Reading the interface of a minibinder against an HK97 gp10 family phage protein

The starting design is a 73-residue minibinder with three helices, modelled against an HK97 gp10 family phage protein from Propionibacteriales.

Starting design: LPPMPIEQMQRIMKRLLQMLDNLTSERNLRNVIARTKDLQDVLEASDDPGAKDLMKLAKKFLRMAQRALRAVQ

Target: MTSSRAEDARRRLELAEQQARREAGEAQVLIDEFVAEARRRGMPTVPLKARTLDGHLVKTDKRGWYLRQNHSIAIDEDVGYHYLVVPGGFMERIRGVQLPGTQPTLVIGRGGRDGETGYLREFLGWVLEGRVNQKD

Co-folded model of the target and the binder:
Amino acid sequence: MTSSRAEDARRRLELAEQQARREAGEAQVLIDEFVAEARRRGMPTVPLKARTLDGHLVKTDKRGWYLRQNHSIAIDEDVGYHYLVVPGGFMERIRGVQLPGTQPTLVIGRGGRDGETGYLREFLGWVLEGRVNQKD
Amino acid sequence: LPPMPIEQMQRIMKRLLQMLDNLTSERNLRNVIARTKDLQDVLEASDDPGAKDLMKLAKKFLRMAQRALRAVQ
Repeated sequence: MTSSRAEDARRRLELAEQQARREAGEAQVLIDEFVAEARRRGMPTVPLKARTLDGHLVKTDKRGWYLRQNHSIAIDEDVGYHYLVVPGGFMERIRGVQLPGTQPTLVIGRGGRDGETGYLREFLGWVLEGRVNQKD
Repeated sequence: LPPMPIEQMQRIMKRLLQMLDNLTSERNLRNVIARTKDLQDVLEASDDPGAKDLMKLAKKFLRMAQRALRAVQ
């Protein structure tokens, strides 16, 4: 029954999103604290760039601080959290993209080969210590 | 039940992309693949005009996730 399959799929997606929302609320507290401290320290922001799925670097509408060395995640100066891989098309390569924000997580990289793994709090601390390269 | 808004489906796709980029274990890749197939089922049932474009993206993403799974097996 096709409607039952779509309804079951919807329930699984909504449960996953509910879990993500709870985690994001906890993570946002840490991000708020980070931005306040970065401002107190006078840490300069940079224009944030995103990468399309086919690998092109594109401009965005946000400034902030990169959290990871591969620049896949950043915090903007208005306390938004951004995953910087976008679907992108021809027009986005020319005009850039607007970043609506994504839900933050408490763990950034949960293991696996070649991936950075660690807690959001650790990465935020490393940015405050100047240990994450902010240059493209 | 009201249909899932296209904006919610777009956010789910964005989260799945983030998971693929950050989570490369076999277990997490299987979870990403399963949730992407769930998203396709919801998109297939959707009447939203944006669902066709998002389905194209979901199909491309599914191929990427399946390739990543094969690489870690």

All structures and binding effects here are computed rather than measured, and may be mistaken.

The binder's second helix lies along a target helix, with D38, L39 and V42 gathered around target L13, and salt bridges running from D38 to target R12 and from D41 to target R5. The first helix reaches from that same target helix to target Y83 and nearby loops, while the third rests L57 against target P87.

Target residues are always labelled as such, and all others belong to the binder. Each round compares a variant with the parent sequence, meaning the best design so far.

Q: In round 1, how does P3K/D38Y change binding to the target?

A: It erodes predicted binding severely. In the parent sequence, loop residue P3 only grazes target R10, while D38 lies against target A9 and L13 and pairs with target R12. The variant cannot be placed reliably on the target. Trading a small acid for a bulky ring is a plausible cause, but the two replacements are not tested separately.

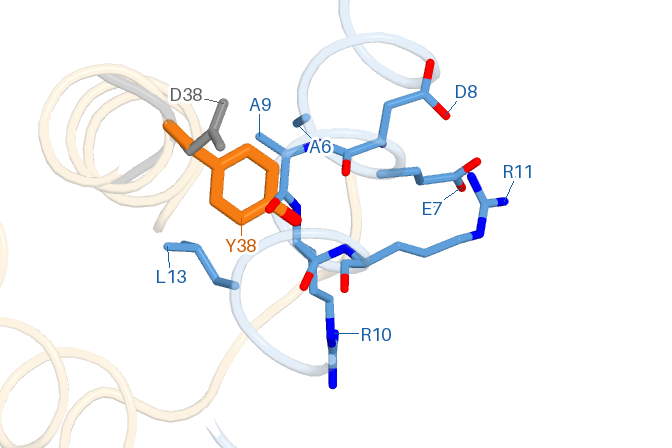
D38Y overlaid on the parent's pose, with the old side chain gray, the new one orange and target residues, including A9, R10 and L13, blue. Each close-up shows one of several predicted models, with close polar atoms joined by dashes; the discussion ignores those that don't recur across predictions.

Q: How would you describe the impact of V72L in round 2?

A: Negligible, by prediction. V72, near the end of the third helix, scarcely reaches target R113, and leucine finds no lasting partner. Some contacts shift elsewhere, but this position seems too peripheral to matter much. The parent sequence stays.

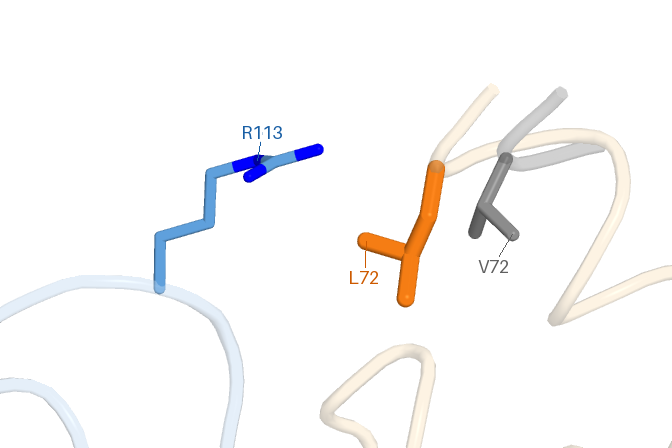
V72L with target R113.

Q: Which label fits D38K in round 3: beneficial, detrimental, or neutral?

A: Detrimental, with a large predicted loss. The aspartate's salt bridge to target R12 is no longer possible, and no dependable binding arrangement emerges. Lysine would bring a longer, positive side chain next to that arginine, probably turning attraction into repulsion.

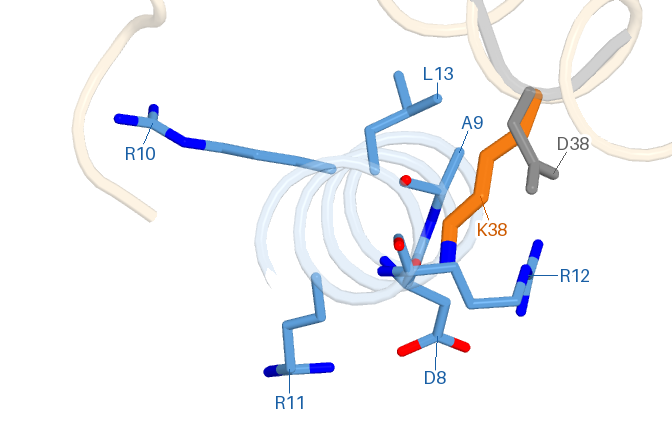
D38K overlaid on the parent's pose, with target A9, R12 and L13.

Q: Would the K14Q variant of round 4 be a stronger or a weaker candidate?

A: Stronger, the prediction suggests. In the first helix, K14 leans on target T102. Glutamine keeps that contact and adds a hydrogen bond to the backbone of target V85, so a neutral amide appears to suit this loop. Nearby, target E17 loses its salt bridge with binder R11 but gains contact with binder I12. K14Q joins the parent sequence.

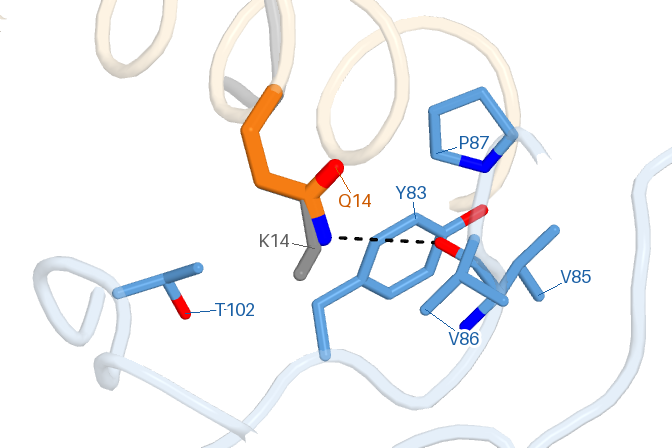
K14Q among target Y83, V85, P87 and T102.

Q: What does L1N/D41I do to binding in round 5?

A: It leaves predicted binding about as is. The first residue is only marginally involved, before or after. In the second helix, I41 gives up the salt bridge with target R5 but lies against target R5, A6 and A9, so nonpolar contact may make up for the lost charge pair. Neither replacement is kept.

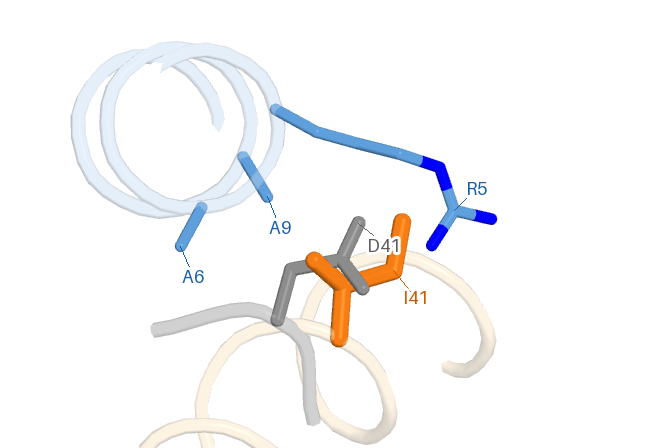
D41I with target R5, A6 and A9.

Q: What impact does L17F have in round 6?

A: Little to none is predicted. L17, in the first helix, touches target L53. Phenylalanine does too, and also meets target Y83, with a backbone hydrogen bond there, while Q14 loses touch with target T102. The site seems to accept either hydrophobic side chain, and leucine stays.

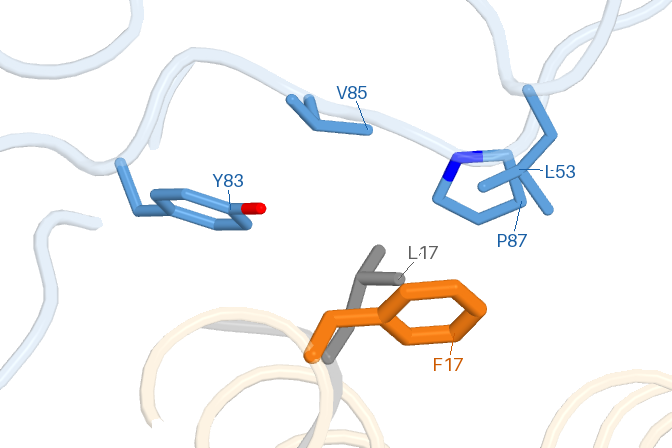
L17F with target L53, Y83, V85 and P87.

Q: Is N22L, in round 7, beneficial, detrimental, or neutral?

A: Neutral, as modelled. At the end of the first helix, N22 hydrogen-bonds to target R68, whereas leucine settles against target I73 and I108. Both keep a backbone hydrogen bond with target G109. The exchange of polar for hydrophobic contact looks even, and it is not carried forward.

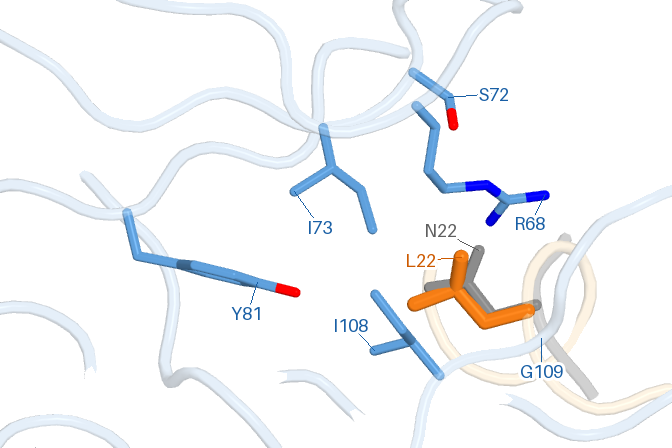
N22L with target R68, I73, I108 and G109.

Q: Does P3E/V42W make a stronger or a weaker candidate in round 8?

A: Far weaker, according to the prediction. P3 has only a glancing contact, but V42 nestles among target A9, R10 and L13. The variant has no trustworthy placement. Tryptophan is probably too large for this close meeting of helices, although P3E may share the blame.

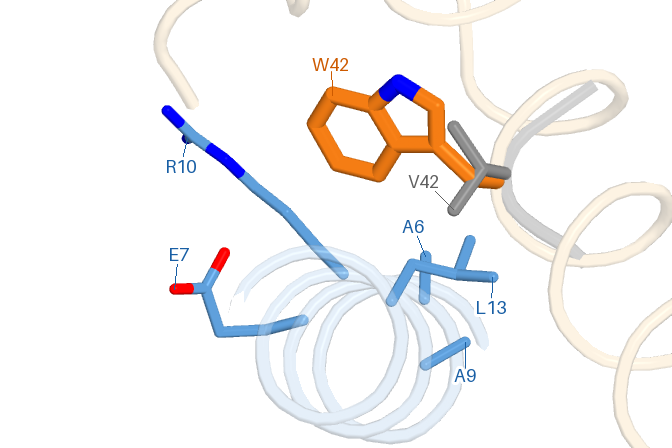
V42W with target A6, A9, R10 and L13.

Q: How does D38W change binding in round 9?

A: It is predicted to erode binding sharply. Where aspartate fits against target A9, R12 and L13, tryptophan yields no convincing complex. Like tyrosine and lysine, it adds bulk and removes the negative charge, and either change could be responsible.

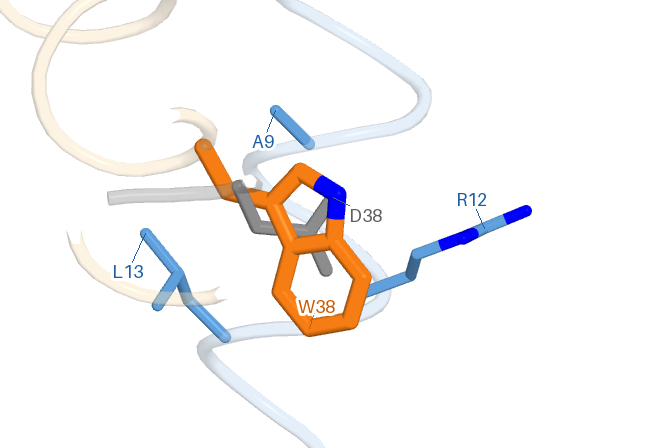
D38W with target A9, R12 and L13.

Q: How would you describe the impact of L39D in round 10?

A: Strongly negative, as computed. L39 makes a hydrophobic contact from the second helix to target L13, and with aspartate the binder's position becomes uncertain. Burying a charge against leucine is likely costly, and it may also unsettle the binder's own fold.

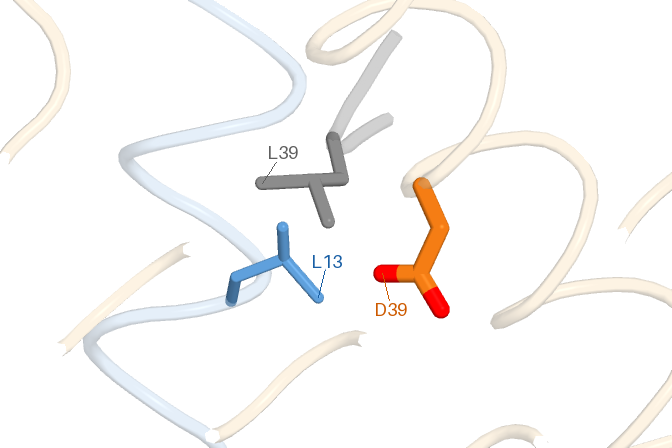
L39D with target L13.

Q: Which label suits D38N in round 11: beneficial, detrimental, or neutral?

A: Detrimental in the prediction, though less so than the earlier replacements here. Asparagine still touches target A9 and L13, but offers target R12 a hydrogen bond in place of the salt bridge. Because size hardly changes, this suggests that the charge itself matters. The parent sequence still carries only K14Q.

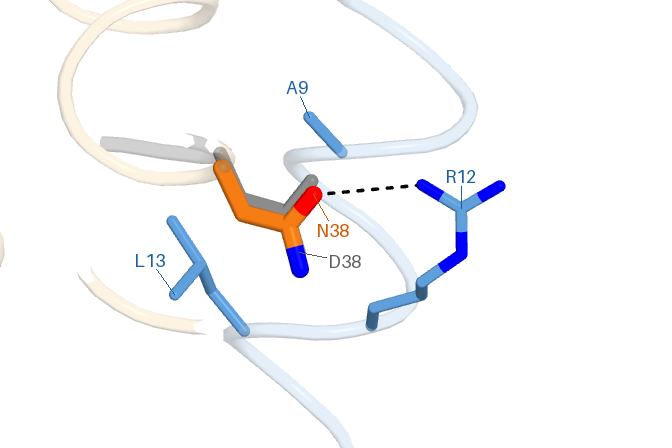
D38N with target A9, R12 and L13.

Q: Would L23D/T24V, in round 12, be a stronger or a weaker candidate?

A: It is expected to be stronger. In the parent's loop after the first helix, L23 has no consistent partner and T24 only brushes target R110, G111 and G112. Now D23 forms a salt bridge with target R110, while V24 makes a backbone hydrogen bond to that arginine and rests on target G111. Either or both may help secure the loop, and both enter the parent sequence.

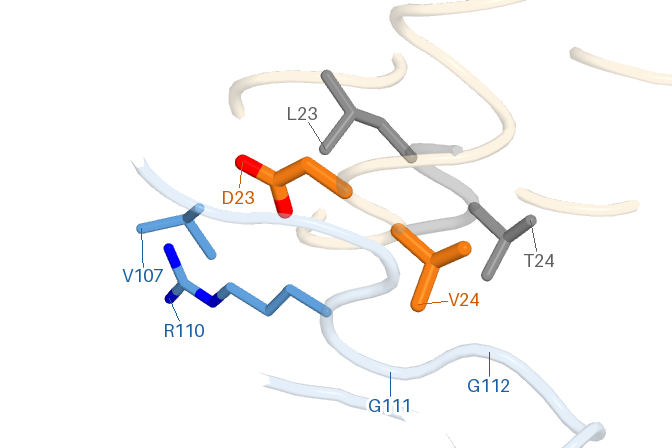
L23D/T24V with target V107, R110, G111 and G112.

Q: What does M13I/D21E do to binding in round 13?

A: It lowers predicted binding. Both first-helix positions keep their partners: I13 still meets target P87, and E21 retains target R68 and Y83 while adding a hydrogen bond to target S72. These contacts do not explain the decline. The loss of V24's backbone bond to target R110 may contribute, but neither replacement can be singled out.

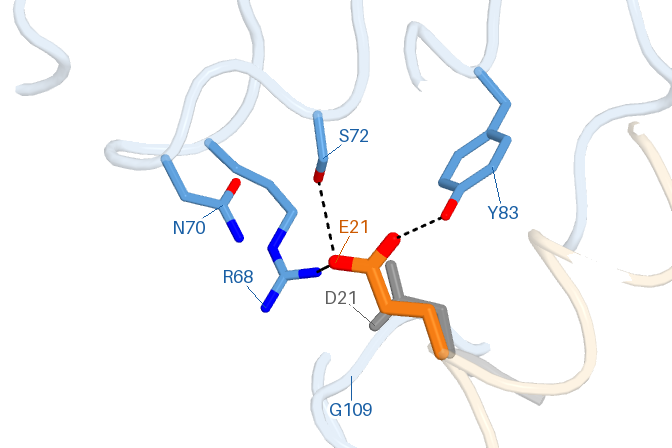
D21E with target R68, S72 and Y83.

Q: What impact does Q18H/R35Q have in round 14?

A: A negligible one is expected. In the first helix, H18 keeps contact with target Y83, swaps a hydrogen bond to the backbone of target Q103 for one to target Y81, and reaches target T102 and T105. In the second, Q35 stays on target L13 and removes a positive charge near target R12. Contacts lost elsewhere may cancel these apparent gains, and the pair is set aside.

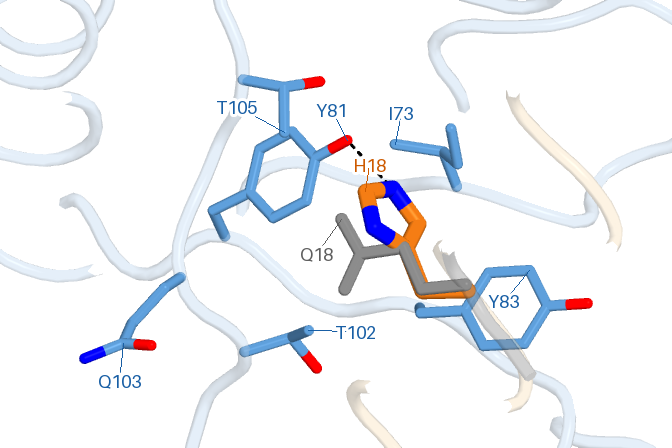
Q18H with target Y81, Y83, T102, Q103 and T105.

Q: Is Q8E, in round 15, beneficial, detrimental, or neutral?

A: Neutral, by prediction. In the current parent sequence, Q8 of the first helix just skims target E14, and glutamate holds no stable contact. The added charge seems to have little to act on, and glutamine stays.

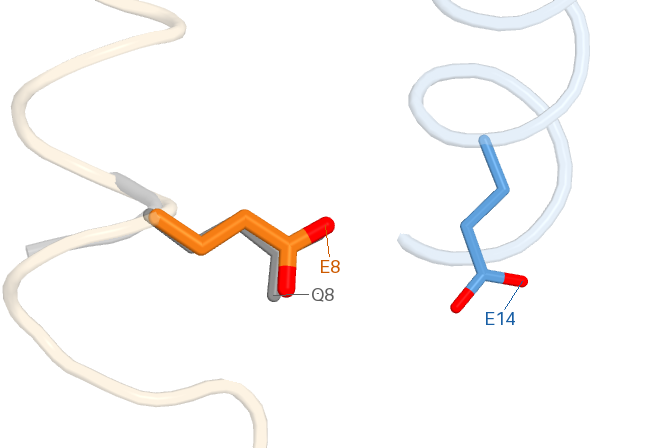
Q8E with target E14.

Q: Does L57G give a stronger or a weaker candidate in round 16?

A: Stronger, as modelled. L57 presses on target P87 from the third helix, whereas glycine hardly reaches target L53 or P87. Meanwhile Q10 and Q14 gain contact with target P100, and R15 with target A16, although Q14 and D21 lose other interactions. Removing bulk may let the binder settle differently, but the local contacts alone do not explain the gain. L57G joins the parent sequence.

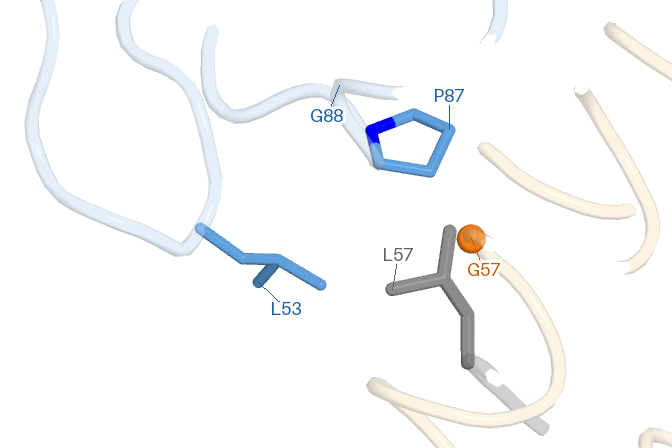
L57G with target L53, P87 and G88.

Q: How does M13Y change binding in round 17?

A: It erodes predicted binding greatly. Tyrosine keeps methionine's contact with target P87 and adds target L53, yet the first helix loses the contacts just gained with target P100 and A16. A rigid ring may displace the helix where flexible methionine adapts, a reading also compatible with the earlier variant containing branched isoleucine.

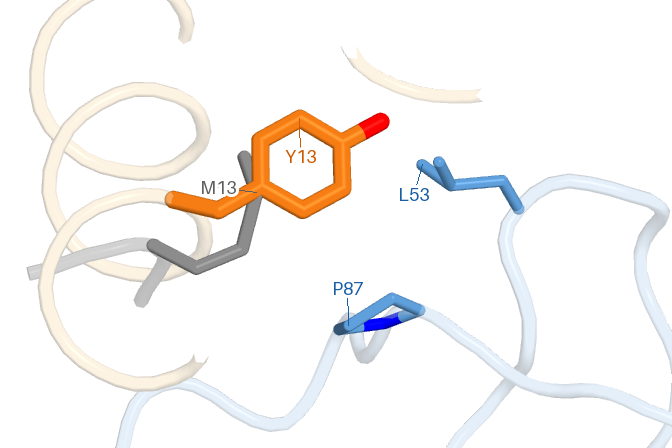
M13Y with target L53 and P87.

Q: How would you describe the impact of D41E in round 18?

A: Negligible, the prediction says. Glutamate preserves the salt bridge with target R5 and extends to target A9. Together with the isoleucine variant, this suggests a tolerant position. The parent sequence keeps aspartate.

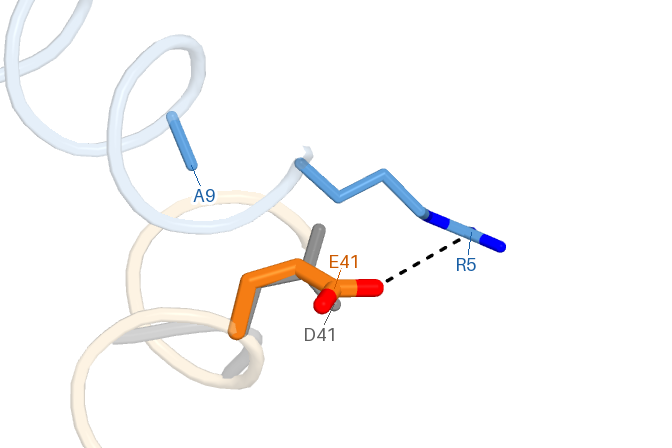
D41E with target R5 and A9.

The best design overall carries K14Q/L23D/T24V/L57G. Its interface is modelled with confidence, and it is predicted to bind far better than the starting design.

Final design: LPPMPIEQMQRIMQRLLQMLDNDVSERNLRNVIARTKDLQDVLEASDDPGAKDLMKGAKKFLRMAQRALRAVQ

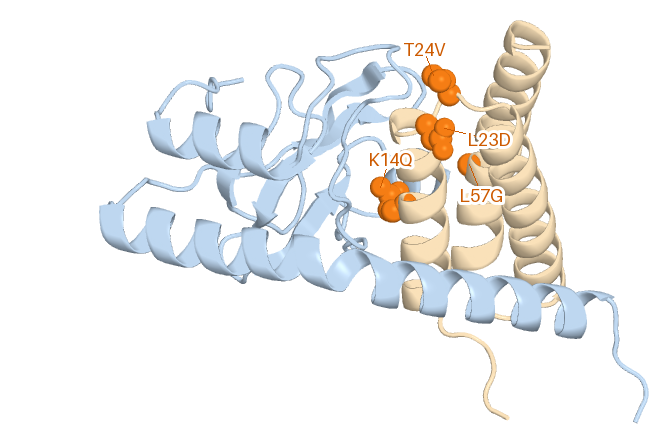
The whole final complex, with the target pale blue, the binder pale orange and the side chains that differ from the start as orange spheres.

Along the target helix, the predictions favor a close fit with a well-placed negative charge: aspartate at binder position 38 facing target R12, hydrophobic leucine at 39 against target L13, and probably a compact side chain such as valine at 42. Position 41 appears to accept either an acid or isoleucine.

Across the target's strand and loops, they favor glutamine at 14 for hydrogen bonding to the target backbone, flexible methionine at 13 beside target P87, and leucine or phenylalanine at 17 against target L53. Aspartate at 21, paired with target R68, is the safer choice, though glutamate is never tested alone. D23 and V24 are favored as a pair, although their bonds to target R110 do not persist in the final model. At 57, glycine is preferred to leucine.

The predictions argue against removing or reversing the charge at 38, putting an acid at 39, and placing large aromatic rings at 13, 38 and probably 42. They also caution against judging a replacement by its new contacts alone, since these can come at the expense of others across the interface.